# Side-chain changes in a nanobody against a Streptomyces barstar-domain protein

The target is a Streptomyces protein containing a barstar (barnase inhibitor) domain. Its site combines strands and loops, with aromatic and nonpolar side chains set among charged ones.

Target sequence: MQLPRYALAAYDPERSPYDDIWALCADAEQLFADQLPDEGATPDELVEPPVRLIGCSARGALRDALDAGGSDLGHGRVLRLGSMGQTLQYAVEGEVVAWIPSARGRGLVDLALDPWTVRPPRAAREVWETWWCGRPEERNGWARHGTAGRAHWLGVARVNGRRRSPDAGPGVSYHLDGRHITDEPAFYCALGEALNGPAGYFGRDLETLSECLRGGFGALAPFTLVWHDAHIARTCLGVTPRTDGRPPSFEELLDFVLRAGVEVVLA

Starting nanobody: QVQLVESGGGLVQAGGSLRLSCAASGITISGYVLAWYRQDPGKQRALVARISYRGKANYDDSVKGRFTISRDNAKNTVHLQMNSLKPEDTAVYYCNAYYPTLEDNYWGQGTQVTVSS

Backbone model:
Amino acid sequence: MQLPRYALAAYDPERSPYDDIWALCADAEQLFADQLPDEGATPDELVEPPVRLIGCSARGALRDALDAGGSDLGHGRVLRLGSMGQTLQYAVEGEVVAWIPSARGRGLVDLALDPWTVRPPRAAREVWETWWCGRPEERNGWARHGTAGRAHWLGVARVNGRRRSPDAGPGVSYHLDGRHITDEPAFYCALGEALNGPAGYFGRDLETLSECLRGGFGALAPFTLVWHDAHIARTCLGVTPRTDGRPPSFEELLDFVLRAGVEVVLA
Amino acid sequence: QVQLVESGGGLVQAGGSLRLSCAASGITISGYVLAWYRQDPGKQRALVARISYRGKANYDDSVKGRFTISRDNAKNTVHLQMNSLKPEDTAVYYCNAYYPTLEDNYWGQGTQVTVSS
Repeated sequence: MQLPRYALAAYDPERSPYDDIWALCADAEQLFADQLPDEGATPDELVEPPVRLIGCSARGALRDALDAGGSDLGHGRVLRLGSMGQTLQYAVEGEVVAWIPSARGRGLVDLALDPWTVRPPRAAREVWETWWCGRPEERNGWARHGTAGRAHWLGVARVNGRRRSPDAGPGVSYHLDGRHITDEPAFYCALGEALNGPAGYFGRDLETLSECLRGGFGALAPFTLVWHDAHIARTCLGVTPRTDGRPPSFEELLDFVLRAGVEVVLA
Repeated sequence: QVQLVESGGGLVQAGGSLRLSCAASGITISGYVLAWYRQDPGKQRALVARISYRGKANYDDSVKGRFTISRDNAKNTVHLQMNSLKPEDTAVYYCNAYYPTLEDNYWGQGTQVTVSS
């Protein structure tokens, strides 16, 4: 028996995205795209292939619609699952536009979903496979991924990562392993692990770091960050352009952290 | 720093029209799902209209045929054309930009729309 890798959840902007599961699905096809989005606003019916959810066990309102033979199957969210059924990450959202009986087994269906959101990159898949059997137990598992993969690691870790509860009080010294901090996501991956242990989370950008510093994410400021091998970040941060702006330089990130009440010792 | 800034709200007579605009900075909206929400005092925000990264639009039943959402990726803006306004359309309207795979979910400060009888 194959464990489902995806769930389809009903989209309802007034309800929790995880409250109304329509299907558990063995696999997905045409889910990933590595190309950056083009200019927005495209004519209706311009062709992108649908996302296909494979070997789906339909239930709830979707089961009812399928049994009635209807063509209005609804709007849903595709969730990537871990092996224990936990949600790792939100993958894509769209309209369920078609179905066929699945070759994966009697009573299963394959679903076609016309996406409303940009598809995840293949780098996300690599991260999801790393987290498939549970939370990673070793530090630096994120380091082998590229920039996009590290950003997706942070998305998975926000919900599934290690977190102290209650928060460690102020005045603690934490050791930041700088050996792999070659881009902005790497800083946050390493920071999360310094504060919360392997696969830990403590923000993904300056705004969410500010949120974490206000409490509930494993550590309270003020604290001391002993930054080992900081020369790597000094050389690498702020150099790689992004399509939506320039990431902070080492000096900008350091200045933000210091003003937020975190002492930094460069080692 | 990402900012969404709404404009175009105000006081209008029933039957009138308003055009809400939302200007984004710090992000390029072309890959985002854009939306307008409304909030009545003491209630949670409710979806009014949204537009996919490809330009498909979806509306709450109460505004279909009266409101039109549009996006202008070149100007980094989203708009809500509000026609045939009714007193029950009175609310604070919020612009939203959402990109689920990056977990970006940005909100504007809101703009007041008041429709008098």

Numbering runs sequentially along each chain, with no antibody scheme. Every structure and binding outcome here comes from computational prediction, and none is measured.

At the start, the nanobody's CDR2 gathers around target Trp116, while CDR3 runs past target Tyr90 toward Arg204. Each variant is built on the running best and compared with it.

## G26D

G26D is predicted to be harmless but brings no gain, so the starting design stays. In CDR1, glycine only grazes target Asp244, and aspartate merely brushes Asp244 and Gly245, which suggests a peripheral position.

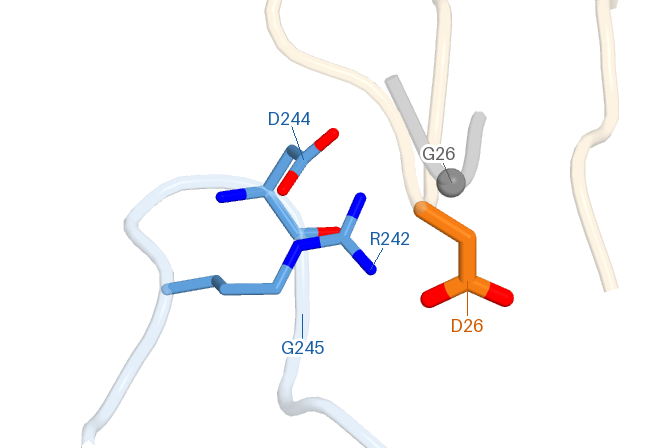
G26D near target Arg242, Asp244 and Gly245, with the old side chain gray, the new one orange and target residues blue. Only one of the repeated predictions is pictured each time, with dashes for its possible hydrogen bonds; the discussion ignores those that don't recur across predictions.

## T28V+T101K

T28V+T101K is predicted to be very harmful and is dropped. Thr28 in CDR1 has no stable contact, whereas Thr101 in CDR3 lies against target Ala91 and hydrogen-bonds through its backbone to Gln89. A long, charged lysine may fit badly there, but the variant cannot be placed reliably and the changes cannot be separated.

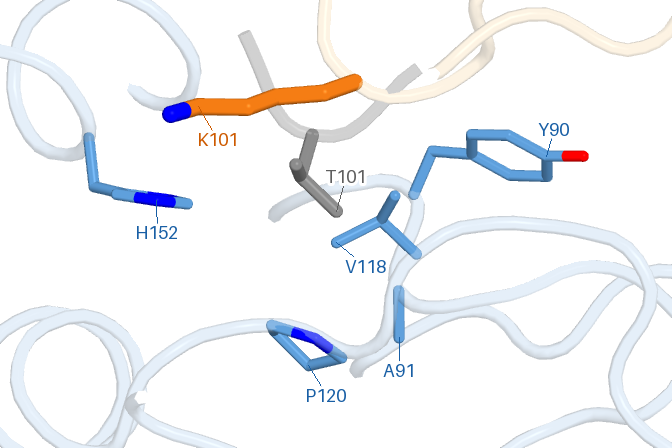
T101K with target Tyr90, Ala91, Val118, Pro120 and His152.

## T28A

For T28A, the predicted effect is neutral, and it is not kept. Neither side chain engages the target consistently, so the threonine hydroxyl seems dispensable.

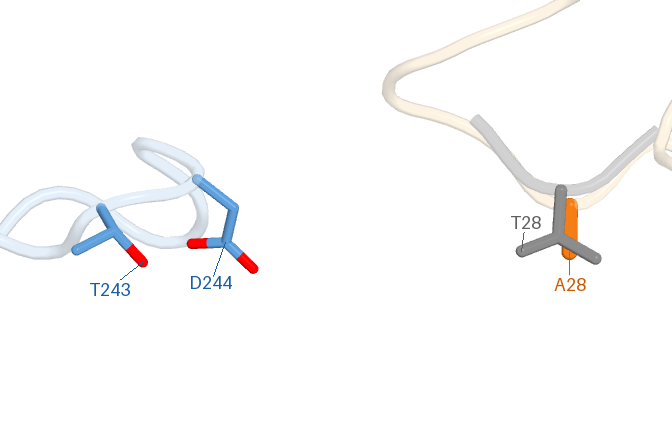
T28A near target Thr243 and Asp244.

## R54K+D104A

Together, R54K+D104A are predicted to be harmless, though not adopted. In CDR2, lysine preserves arginine's salt bridge to target Asp114 and trades a hydrogen bond to the Leu46 backbone for one to the Pro115 backbone. In CDR3, alanine gives up the salt bridge to target Arg204, apparently at little cost.

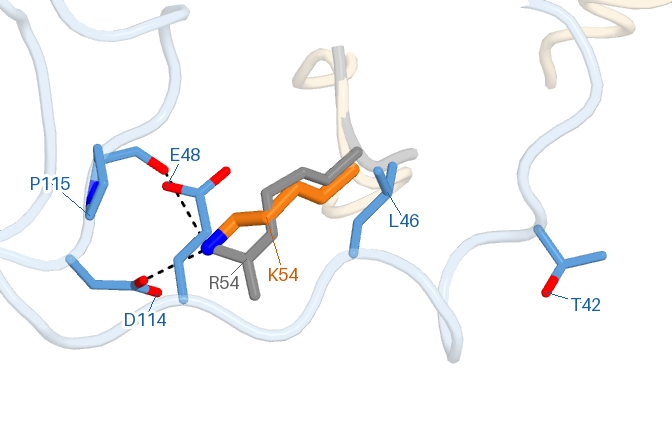
R54K with target Leu46, Glu48, Asp114 and Pro115.

## R50F

R50F alone is predicted to be severely harmful and is rejected. Arg50 in CDR2 rests against target Tyr11 and Trp116, hydrogen-bonds to His75 and pairs with Glu93. Phenylalanine can supply neither polar interaction, which may explain why no trustworthy binding arrangement emerges.

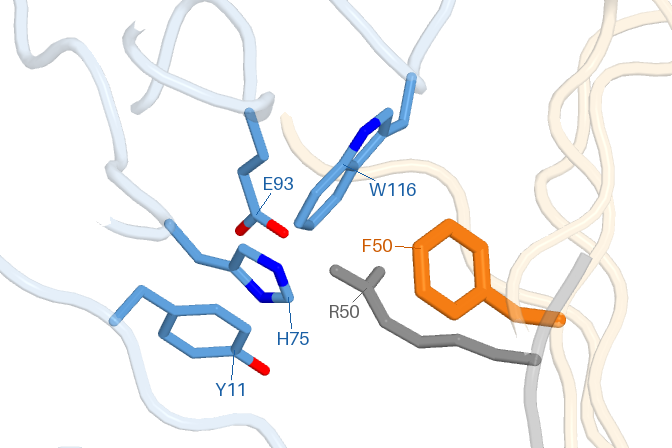
R50F with target Tyr11, His75, Glu93 and Trp116.

## R54M+Y99F

A strongly harmful effect is predicted for R54M+Y99F, which is discarded. Methionine touches target Leu46 but loses the hydrogen bond and the Asp114 salt bridge, and neighboring binder Tyr53 loses its bond to target Glu48. Phe99 in CDR3 still meets target Val118. Since lysine is tolerated at 54, the lost charge is the likelier cause, though the tyrosine hydroxyl may matter too.

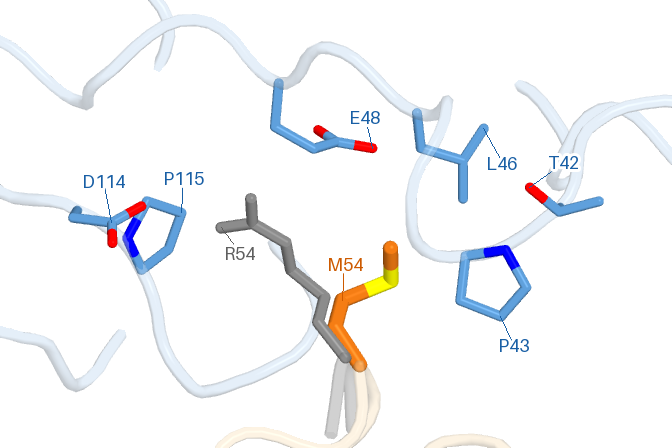
R54M with target Leu46, Glu48, Asp114 and Pro115.

## G31P+R50Y

G31P+R50Y is predicted to be harmful and is set aside. Proline gives CDR1 contact with target Leu36 and Val118, where glycine offers little. Tyr50, however, retains only Trp116, losing Tyr11, His75 and Glu93. Binder Tyr98 picks up a hydrogen bond to target Glu93, apparently without compensating.

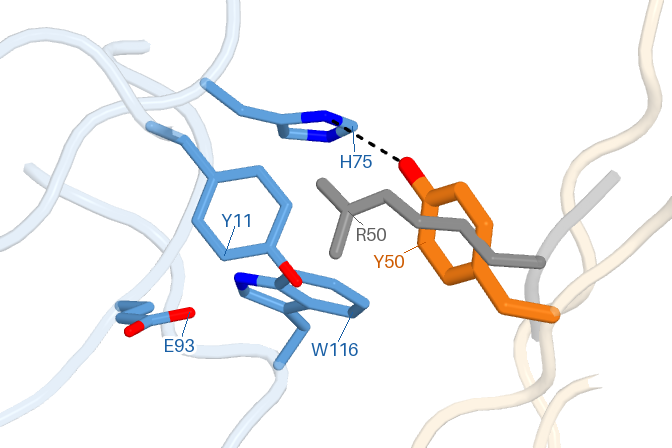
R50Y with target Tyr11, His75, Glu93 and Trp116.

## R50Y+Y99V

With R50Y+Y99V, the prediction is again harmful, and the starting design remains. Tyr50 once more keeps only target Trp116, while the shorter Val99 scarcely reaches Val118. Binder Tyr98 and Pro100 also lose target Tyr90. The shared R50Y is a natural suspect, although neither pair isolates it.

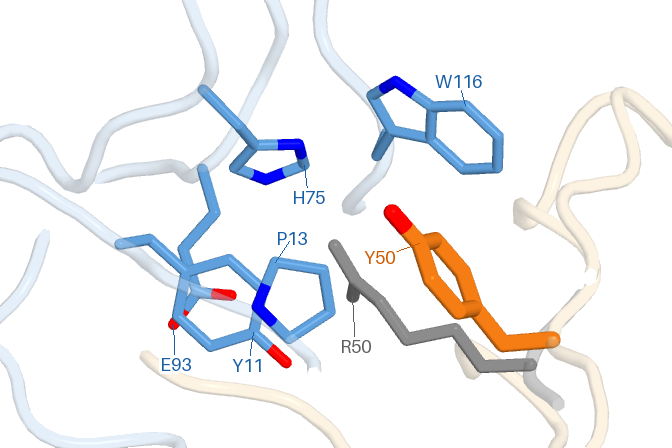
R50Y with target Tyr11, Pro13, His75, Glu93 and Trp116.

## G31A+T101V

G31A+T101V is predicted to be harmless, with no advantage to carry forward. Alanine's methyl settles against target Val118. Val101 contacts target His152 in place of Ala91 and loses the backbone bond to Gln89. These small gains and losses may cancel.

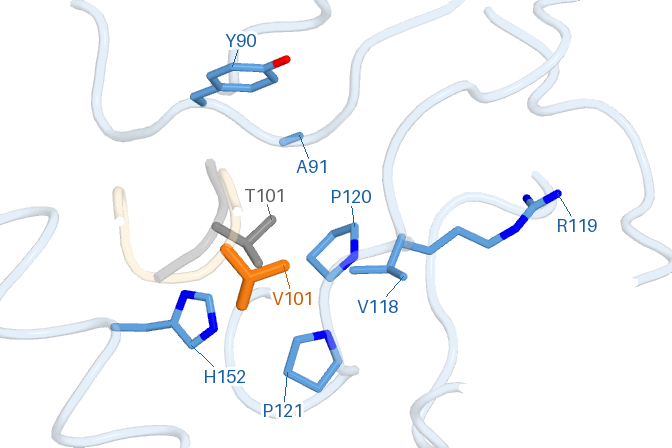
T101V with target Tyr90, Ala91, Val118, Pro120 and His152.

## R50Q+I51V

The pair R50Q+I51V is predicted to be harmful and is not retained. Position 51 only skims target Trp116 with either side chain. Glutamine keeps Trp116 but loses Tyr11, His75 and Glu93, suggesting that polarity without reach or charge is insufficient at 50.

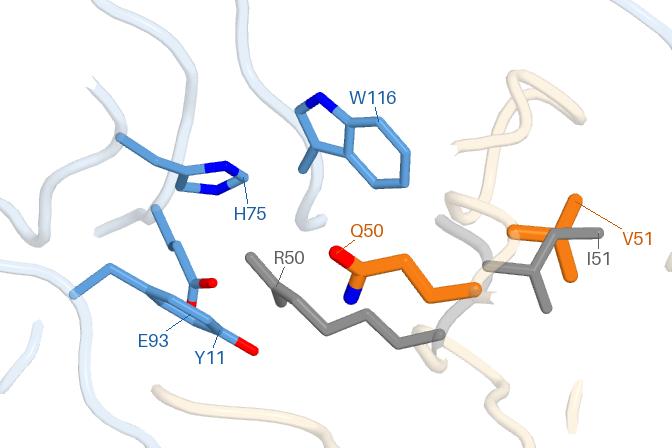
R50Q+I51V with target Tyr11, His75, Glu93 and Trp116.

## S30R+N58E

S30R+N58E is predicted to be helpful and becomes the running best. Ser30 in CDR1 hardly reaches the target's acidic loop, while arginine lies along Leu36 and Glu39, hydrogen-bonds to the Pro37 backbone and forms a salt bridge with Glu39. In CDR2, Glu58 keeps asparagine's contact with target Trp116 and adds a hydrogen bond to His75. Either change, or both, could account for the gain.

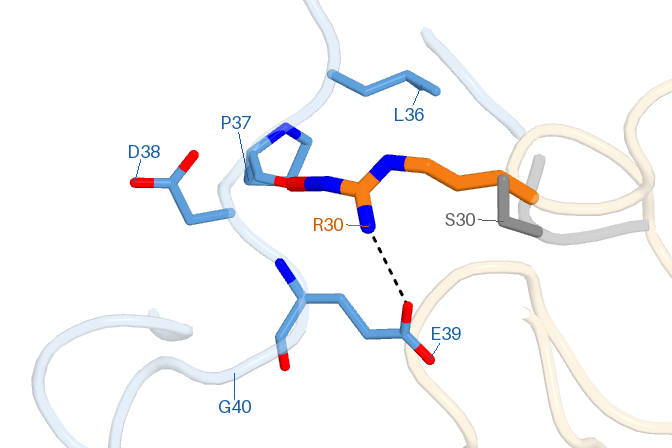
S30R with target Leu36, Pro37, Asp38, Glu39 and Gly40.

## D104N

Little changes with D104N, which is predicted to be harmless and is not kept. The salt bridge to target Arg204 becomes a hydrogen bond. As with alanine, the charge here appears optional.

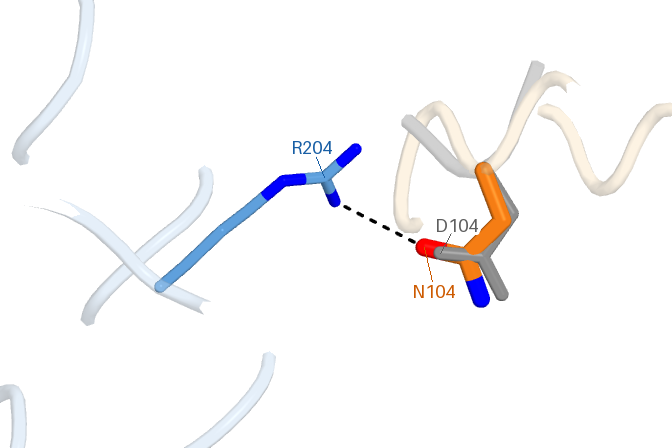
D104N with target Arg204.

## S52N

On its own, S52N is predicted to be helpful, and it joins the running best. Serine in CDR2 simply sits against target Trp116; asparagine keeps that contact and reaches its backbone with a hydrogen bond. This plausibly outweighs the loss of binder Lys56's salt bridge to target Glu95 and binder Val33's contact with Thr117.

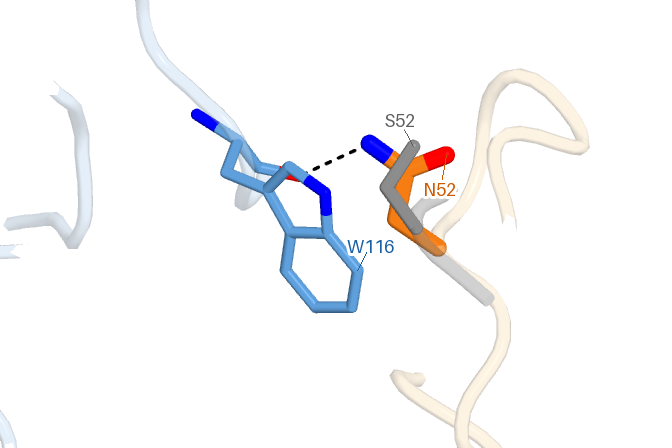
S52N with target Trp116.

## R30N+N52W

R30N+N52W is predicted to be highly harmful, so the running best stands. Asn30 surrenders arginine's hold on the acidic loop, only grazing target Glu39. Trp52 spreads over target His75, Trp116 and Thr117 but loses the backbone bond. Binder Arg50 also loses Tyr11, His75 and Glu93, perhaps crowded out by the indole. The damage could come from either position.

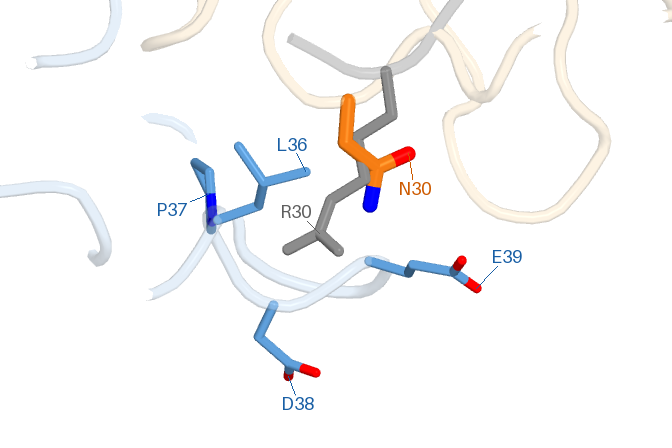
R30N with target Leu36, Pro37, Asp38 and Glu39.

## P100I+N105D

A helpful effect is predicted for P100I+N105D, making it the running best. Proline in CDR3 touches target Tyr90 and Thr117; isoleucine keeps both and extends to Arg77, Val92 and Glu93. Asn105 only brushes target Arg204, and Asp105 has no lasting contact. Fuller packing against the strands is the likelier explanation, but the aspartate could contribute. The gain comes despite binder Glu58 now lying near the like-charged target Glu95.

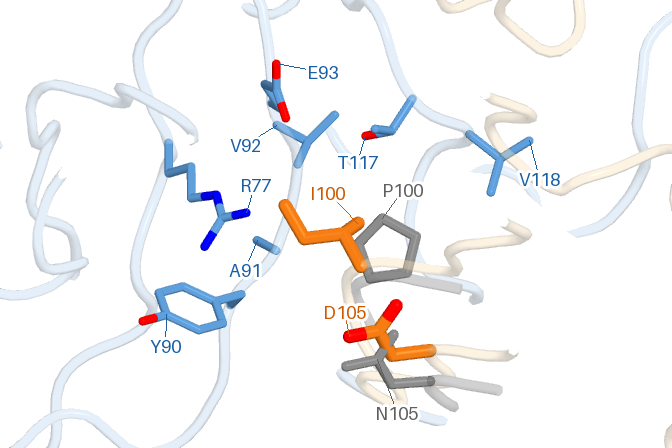
P100I+N105D with target Arg77, Tyr90, Val92, Glu93 and Thr117.

## T101Q+E103G

On balance, T101Q+E103G is predicted to be harmless, and it is left out. Glutamine keeps threonine's contacts and adds hydrogen bonds to the backbones of target Ala91 and Val118. Gly103 forfeits glutamate's contact with target Tyr90 and its salt bridge to Arg158. The two CDR3 changes may offset each other.

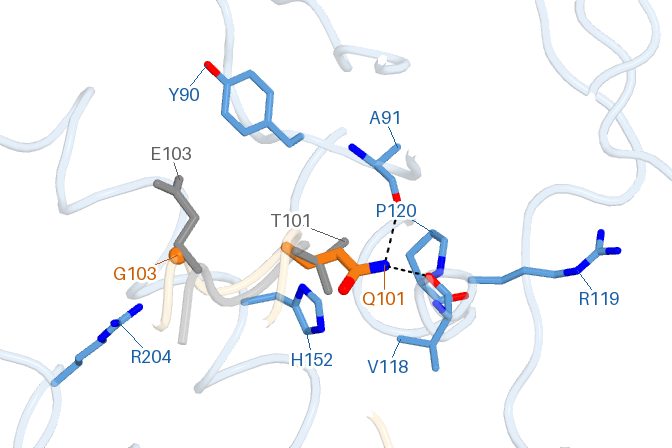
T101Q+E103G with target Tyr90, Ala91, Val118, Pro120, His152 and Arg204.

## R50K

R50K is predicted to be harmless, and arginine stays. Lysine keeps target Trp116 but shows neither the His75 hydrogen bond nor the Glu93 salt bridge, so the contacts do not explain the tolerance. Positive charge near Glu93 may matter more than those particular bonds, although the uncharged replacements come from an earlier background.

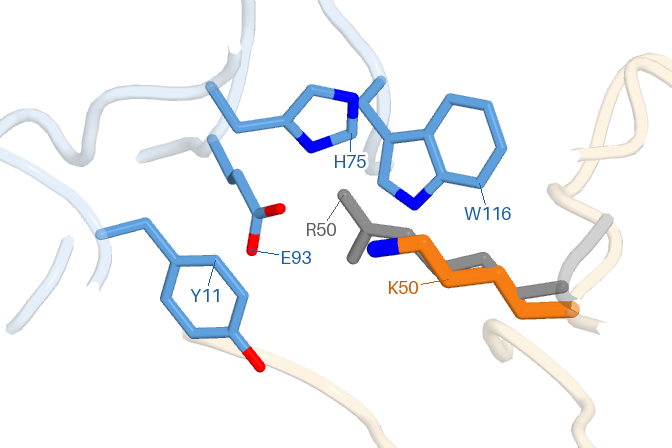
R50K with target Tyr11, His75, Glu93 and Trp116.

## The resulting design

The best design overall carries S30R+N58E, S52N and P100I+N105D. It is predicted to bind far better than the start, with a confidently modelled interface.

Final nanobody: QVQLVESGGGLVQAGGSLRLSCAASGITIRGYVLAWYRQDPGKQRALVARINYRGKAEYDDSVKGRFTISRDNAKNTVHLQMNSLKPEDTAVYYCNAYYITLEDDYWGQGTQVTVSS

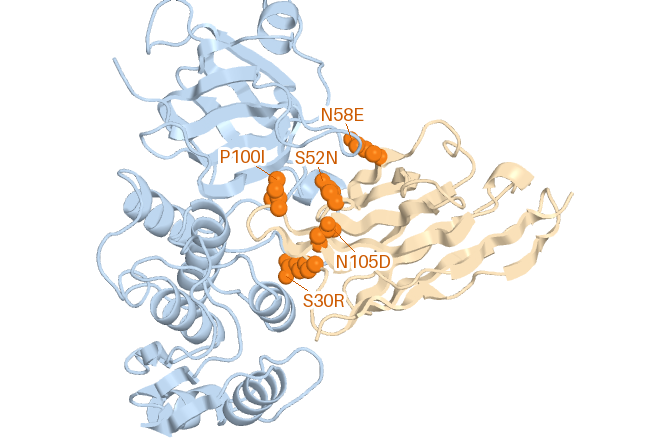
The whole final complex, with the target pale blue, the binder pale orange and side chains that differ from the start as orange spheres.

## What this target wants from a binder

The predictions favor a CDR2 that surrounds target Trp116, with asparagine at 52 bonding to its backbone and Tyr53 spanning Trp116 to Val118. They favor arginine or lysine at binder positions 50 and 54, near target Glu93 and Asp114. Arg30 reaching target Glu39 and Glu58 bonding to His75 are favored as a pair.

In CDR3, the favored design puts a branched hydrophobe at 100 against the target's strands and keeps Tyr99 against Val118. Binder positions 26, 28 and 104 look permissive, and 101 accepts valine or glutamine in the pairs tried.

The predictions argue against an uncharged residue at 50, most directly phenylalanine. With less certainty, because each comes with another change, they also disfavor losing the charge at 30 or 54, a bulky ring at 52 and lysine at 101.